Researcher: The target is a DUF2922 domain-containing protein from Clostridium. Its site spans a strand, a helix and nearby loops, and the binder is a nanobody.

Target: MSNILSISFITSNGSKASLSIADVRENITKEEIENLMNLIIRKGYFETKNGSLIAINAAKIVKKEENKVI

Starting nanobody: EVQLLESGGGLVQPGGSLRLSCAASGFTFSDDVMSWVRQAPGKGPEWVSGIFPGGLGSYYARSVEGRFTISRDNSKNTLYLQMNSLRAEDTAVYYCAKNATPRLDGTDVTYDHRGQGTLVTVSS

Folding the sequences together gives this model.
Amino acid sequence: MSNILSISFITSNGSKASLSIADVRENITKEEIENLMNLIIRKGYFETKNGSLIAINAAKIVKKEENKVI
Amino acid sequence: EVQLLESGGGLVQPGGSLRLSCAASGFTFSDDVMSWVRQAPGKGPEWVSGIFPGGLGSYYARSVEGRFTISRDNSKNTLYLQMNSLRAEDTAVYYCAKNATPRLDGTDVTYDHRGQGTLVTVSS
């Protein structure tokens, strides 16, 4: 079982871009997620074909559970 | 001044494992996003993985997801890359990088600082 933080941003040309973050602490808070997303925007850690990330769009925790049947 | 020194590279067979280390100095290591970048002969730099400060998680290029694990030890100012299930296409010089800017929809990367690199050769 792993927790994946799926976050998305608005790019400078108005498109959306997403990032999946692995190994997120079980006790991560909304405030920590918002601070991380703002850090990503402020520091410019990522680029896309649609420009840089300029605004927060969404964040969610995705749990993936695989049940091996064979 | 910022200094990054990679080590741990070598010759391994396909399916093998290596653990790379990067000793960092000259900046507040615990506050930065750190990355591994690789460059195969005749190719441009390719972003491999990054790790956020504060236990906020890690992210990976699709080509290495599930096989490589990035980690950091802030008490030693050291970044690590555990590489498992190595393949011939993983052969490259691996660099520890500060301020890397990967493309989310590709593998291209730019960065301000990197070390001299450590060579990983995956060959039978």

Modeller: Every structure and outcome here is a prediction, not an experimental result. Numbering is sequential along each chain, with no antibody scheme, and mutations are always in the nanobody.

Researcher: Tyr59 in CDR2 rests on target Leu19 and Phe46, while Arg103 in CDR3 grazes target Glu47 and Lys49. Does binding survive Y59W and R103Y intact?

Modeller: Yes, it is predicted intact, with no gain, so the start stays the running best. Trp59 keeps the same partners and Tyr103 meets target Glu47 and Thr48, while nanobody Asp105 loses a hydrogen bond.

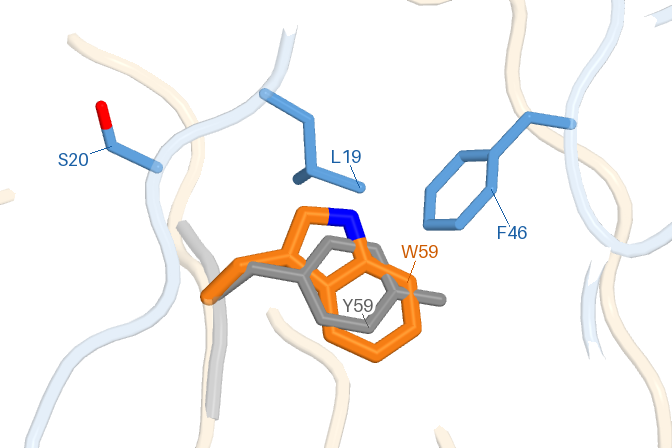
Y59W beside target Leu19 and Phe46, with the old side chain gray, the new orange and the target blue. Here and below, any dashes link polar atoms that lie close in one sampled model; the text counts only contacts that most of the models share.

Researcher: Leu56 in CDR2 lies against target Ile28 and Leu36. Where does L56T with R103Y stand relative to the running best?

Modeller: Level in predicted binding, so neither is kept. The smaller Thr56 retains only target Leu36, but new packing elsewhere, including Tyr103 on target Glu47 and Thr48, may compensate.

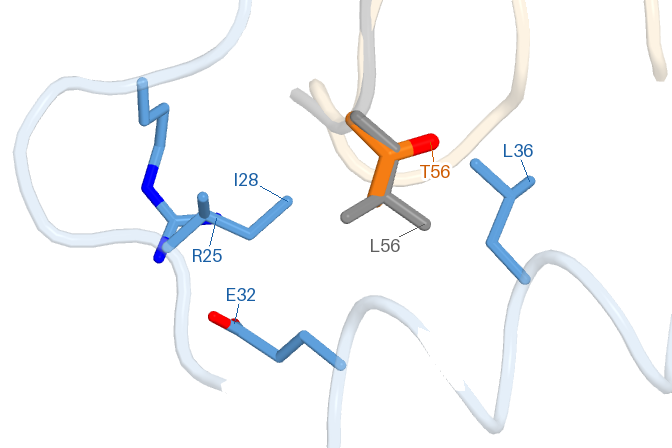
L56T beside target Ile28 and Leu36.

Researcher: Gly57 skims target Ile21, Ala22 and Asp23. Leu104 contacts target Phe46 and Thr48 and pairs backbones with Glu47. Will the target be bound less tightly after G57I, R103H and L104N?

Modeller: Yes, far less tightly in the prediction, with no reliable pose. Crowding at 57 or losing the hydrophobic leucine could be responsible.

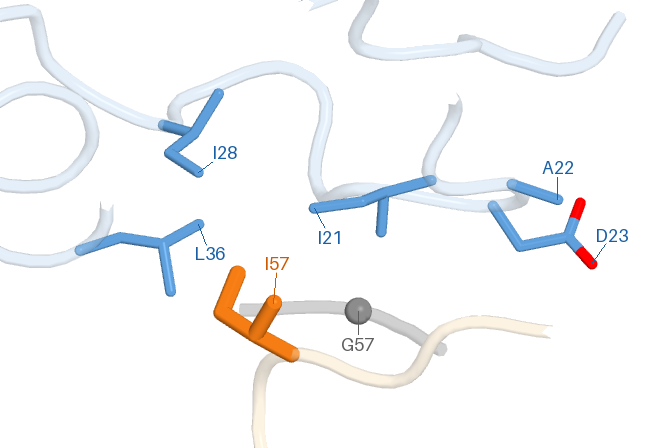
G57I beside target Ile21, Ala22 and Asp23.

Researcher: Asp32 in CDR1 has no steady contact. Thr101 touches target Tyr45 and Phe46, and Pro102 touches target Phe46 and pairs backbones with Glu47. Is binding gained or reduced with D32H, T101I and P102M?

Modeller: Neither; predicted binding is about unchanged, and the start stays. Ile101 meets target Tyr45 and Glu47, and Met102 adds a backbone hydrogen bond to target Tyr45. The contacts don't explain why no gain follows.

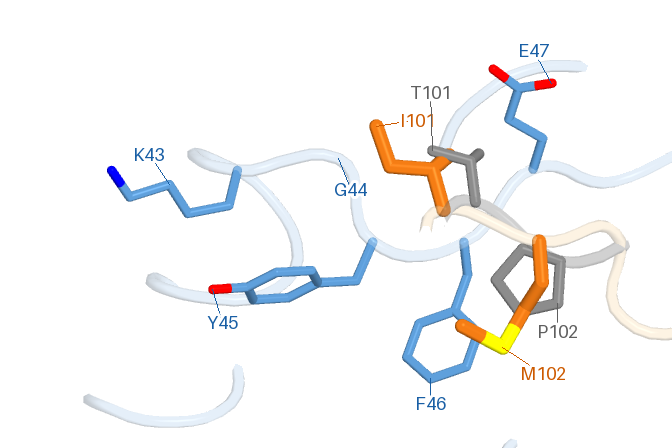
P102M and T101I beside target Tyr45, Phe46 and Glu47.

Researcher: Phe52 in CDR2 sits among target Ile21, Leu36, Ile40 and Phe46. Does binding survive F52L and Y59F intact?

Modeller: No, it is predicted to weaken, and the pose is uncertain. Leucine may underfill that hydrophobic patch, though losing the Tyr59 hydroxyl could also matter.

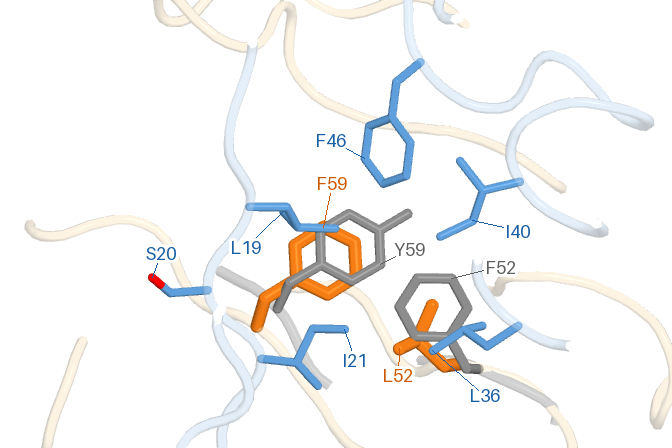
F52L and Y59F beside target Leu19, Ile21, Leu36 and Phe46.

Researcher: Gly54 brushes target Arg25. Asp105 contacts target Thr48 and Lys49, hydrogen-bonding to the latter's backbone. Where does the G54R, D105K mutant stand?

Modeller: Level with the running best in modelled binding, and not kept. Lys105 has no steady contact, while the Arg54 backbone bonds to target Arg25, possibly offsetting that loss.

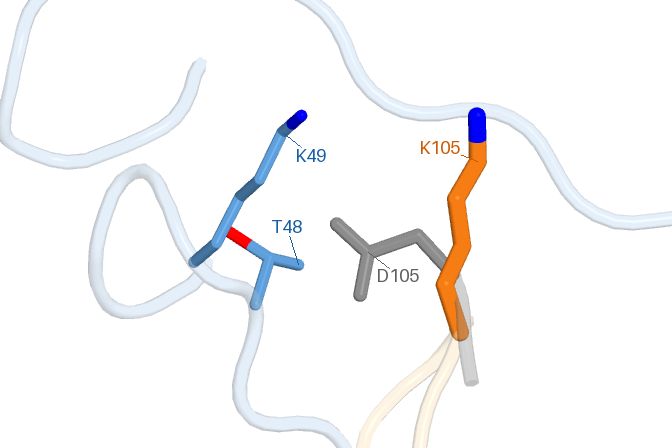
D105K beside target Thr48 and Lys49.

Researcher: Asn99 in CDR3 has no steady partner. Will the target be bound less tightly after N99Y, T101I and R103S?

Modeller: No, more tightly by prediction, and this becomes the running best. Tyr99 reaches target Tyr45, Ile101 spans target Tyr45, Phe46 and Glu47, and Ser103 hardly engages. Added aromatic packing plausibly helps, but no mutation is isolated.

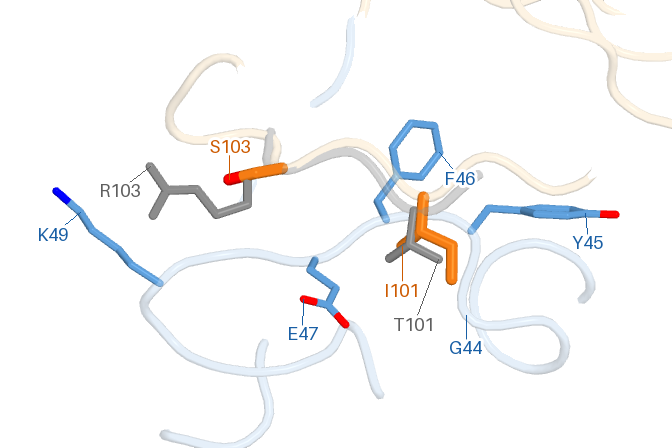
T101I and R103S beside target Tyr45, Phe46 and Glu47.

Researcher: Val33 in CDR1 and Tyr99 both lean on target Tyr45. Is binding gained or reduced with V33E, F52W and Y99R?

Modeller: Greatly reduced, the prediction says, with no dependable pose. Charges around that target ring may be costly, or tryptophan may overfill the space at 52.

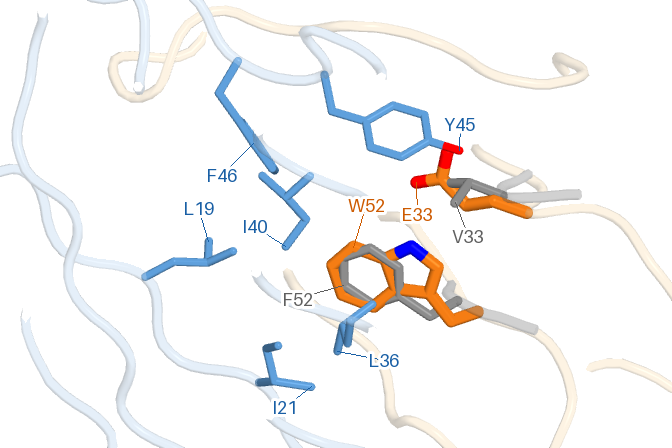
F52W and V33E beside target Ile21, Leu36, Ile40 and Tyr45.

Researcher: Gly57 lies close to target Ile21 through Val24, and Ile101 covers target Tyr45 through Glu47. Does binding survive G57V and I101Y intact?

Modeller: No, predicted binding weakens sharply, and no clear pose emerges. Both mutations add bulk where there may be little room.

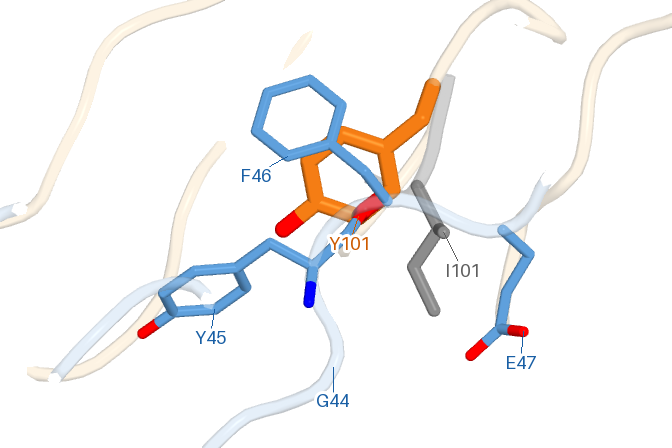
I101Y beside target Tyr45, Phe46 and Glu47.

Researcher: G57D replaces that same glycine, and Y99A the ring against target Tyr45. Where does this mutant stand?

Modeller: Far behind the running best in predicted binding, without a trustworthy pose. Aspartate may fit poorly against the target strand, and alanine is probably too short to replace tyrosine's packing.

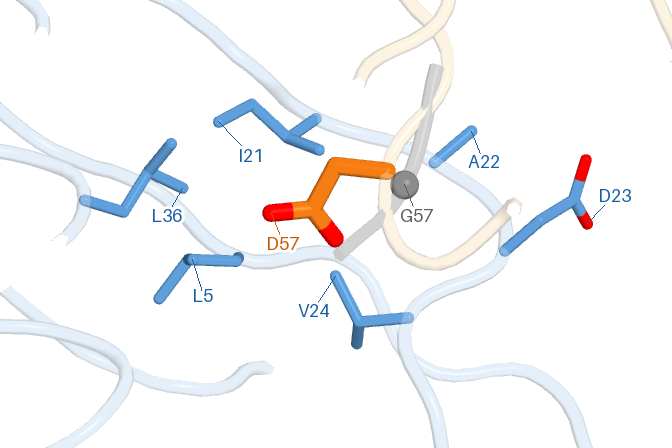
G57D, laid onto the earlier design's pose, beside target Ile21, Ala22 and Asp23.

Researcher: Ser58 pairs backbones with target Ala22, and Phe52 occupies its hydrophobic patch. Will the target be bound less tightly after F52M and S58Q?

Modeller: Yes, far less tightly as modelled, with the pose unresolved. Flexible methionine may replace a flat ring poorly, or glutamine may disturb the strand pairing.

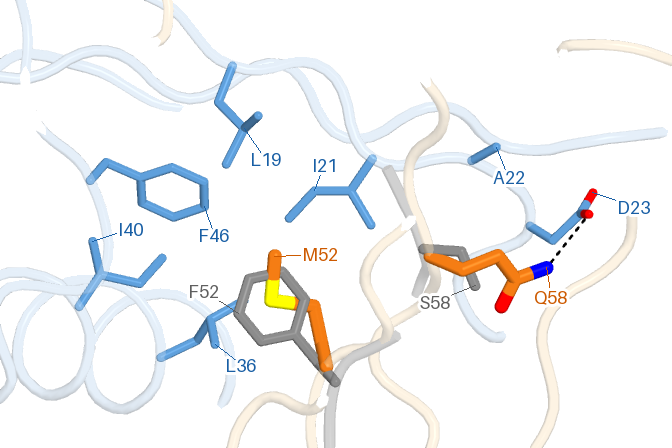
F52M and S58Q beside target Ile21, Ala22, Leu36 and Ile40.

Researcher: Asp32 still lacks a partner, and Pro102 still meets target Phe46 and Glu47. Is binding gained or reduced with D32H and P102M now?

Modeller: Gained, by a large predicted margin, giving a new running best. His32 has no steady contact. Met102 packs against target Tyr45 and Phe46 and pairs backbones with Tyr45 and Glu47, though some packing elsewhere is lost. Unlike proline, methionine has a backbone NH to donate, which likely helps. These mutations brought no gain alongside T101I alone, so the benefit seems to depend on Tyr99, Ser103 or both.

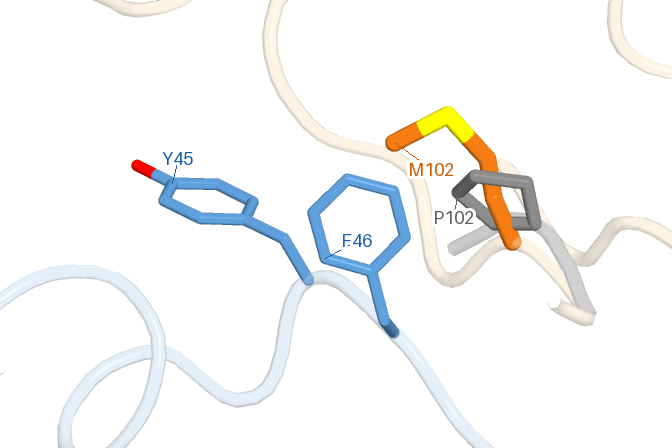
P102M beside target Tyr45 and Phe46.

Researcher: Tyr99 now bonds to the target Lys43 backbone besides touching Tyr45, and Ser58 still pairs with target Ala22. Where does S58T with Y99N stand?

Modeller: Far behind in predicted binding. Thr58 adds hydrogen bonds to target Ala22 and Asp23, but Asn99 scarcely reaches target Tyr45. The lost ring may be responsible, though threonine could carry its own cost.

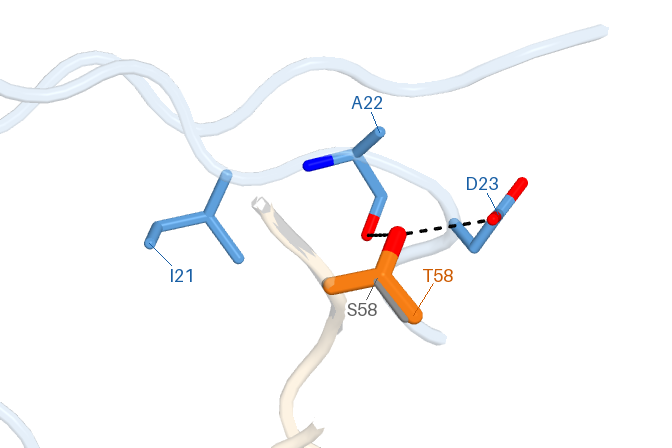
S58T beside target Ile21, Ala22 and Asp23.

Researcher: Val33 touches target Tyr45, and Thr107 in CDR3 has no steady contact. Will the target be bound less tightly after V33P and T107D?

Modeller: No, more tightly as computed, and both join the running best. Pro33 keeps target Tyr45, Asp107 finds no steady partner, and Tyr59 regains target Leu19, while Met102 loses its packing on target Tyr45. Proline may stiffen CDR1, but the contacts offer no clear explanation.

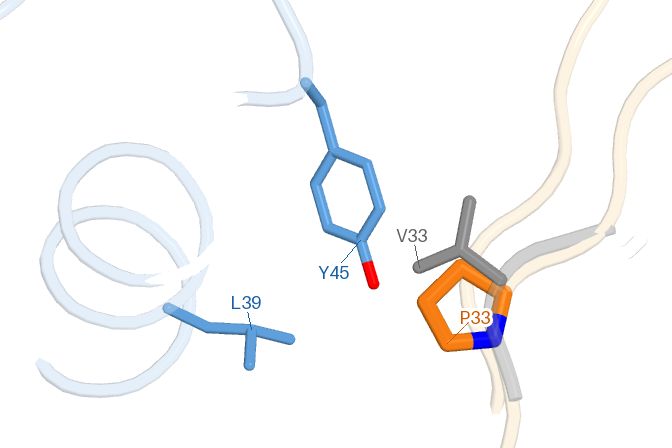
V33P beside target Leu39 and Tyr45.

Researcher: Met102 rests on target Phe46, between its backbone bonds. Is binding gained or reduced with S58T and M102K?

Modeller: Greatly reduced in the prediction. Lys102 keeps those contacts, and Thr58 again adds hydrogen bonds. A charge beside target Phe46 may be unfavorable, but both S58T mutants fare badly, so branching at 58 is also suspect.

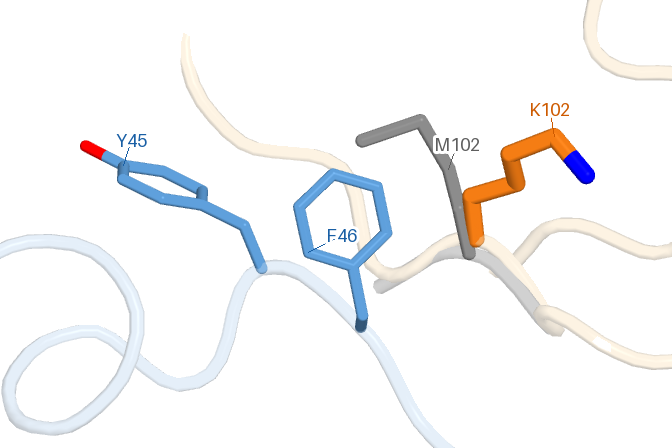
M102K beside target Tyr45 and Phe46.

Researcher: Ser58 pairs with target Ala22, Tyr59 covers target Leu19, and Tyr59 and Met102 share target Phe46. Does binding survive S58L, Y59L and M102I intact?

Modeller: No, it is expected to weaken greatly. The backbone bonds persist, Leu58 meets target Asp23, and Leu59 trades target Leu19 for Ile21. A greasy side chain beside aspartate, the lost ring or branching at 102 could each hurt.

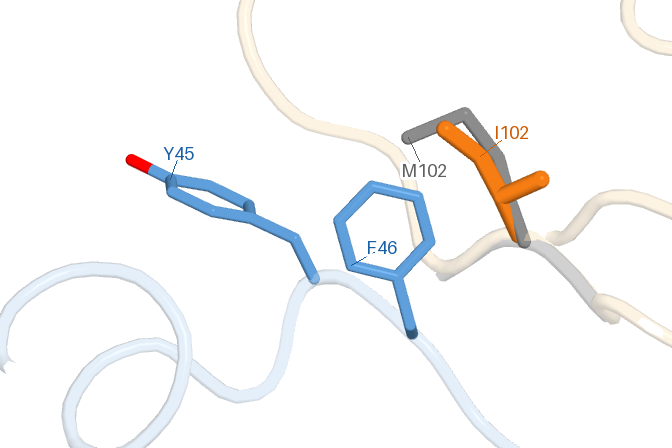
M102I beside target Tyr45 and Phe46.

Researcher: Phe52 contacts target Ile21, Leu36 and Ile40, Gly55 pairs backbones with target Arg25, and Ser103 grazes target Glu47. Where does the F52N, G55N, S103G mutant stand?

Modeller: Far behind the running best in predicted binding, with no convincing pose. Polar asparagine probably suits the hydrophobic patch poorly, and removing or adding glycine may reshape the loops.

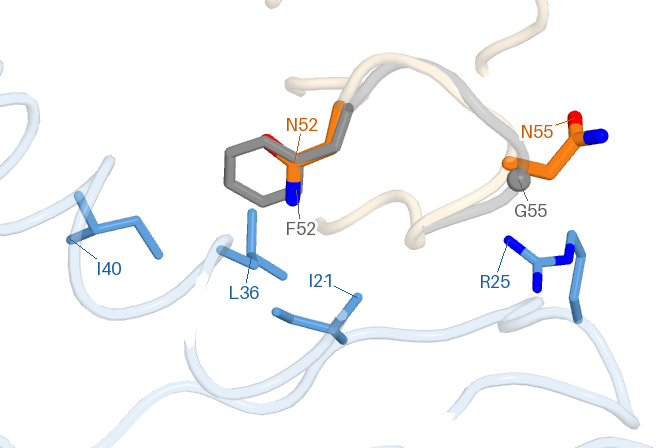
F52N and G55N, laid onto the earlier design's pose, beside target Ile21, Arg25, Leu36 and Ile40.

Researcher: Which design is best overall?

Modeller: The one carrying D32H, V33P, N99Y, T101I, P102M, R103S and T107D. It is predicted to bind far better than the start, with a confidently modelled interface.

Final nanobody: EVQLLESGGGLVQPGGSLRLSCAASGFTFSDHPMSWVRQAPGKGPEWVSGIFPGGLGSYYARSVEGRFTISRDNSKNTLYLQMNSLRAEDTAVYYCAKYAIMSLDGDDVTYDHRGQGTLVTVSS

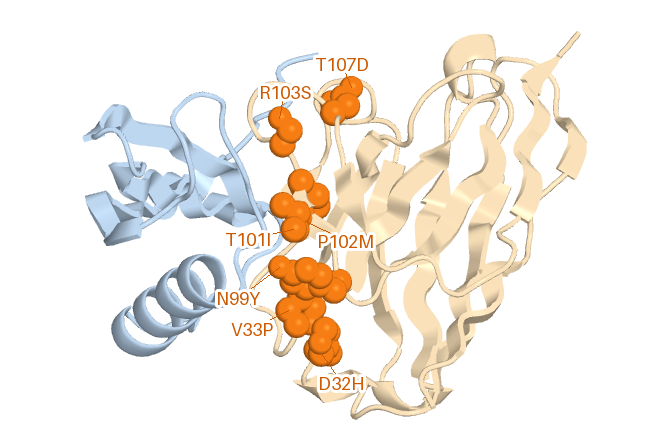
The final complex, with the target pale blue, the nanobody pale orange and side chains that differ from the start as orange spheres.

Researcher: What does this target want from a binder?

Modeller: The predictions favor hydrophobic packing framed by backbone pairing. In CDR2, that means Phe52 on target Ile21, Leu36 and Ile40, an aromatic at 59 over target Leu19 and Phe46, and small residues, Gly57 and Ser58, beside target Ala22.

Around target Tyr45 and Phe46, they favor the combination of nanobody Pro33, Tyr99, Ile101, Met102 and Leu104, with a backbone NH available at 102. Nanobody positions 54, 56, 103 and 105 appear more tolerant.

They argue against replacing Phe52, enlarging 57 or 58, or removing Tyr99 once it is present, although each such change comes with other mutations. Extra hydrogen bonds alone do not ensure better predicted binding.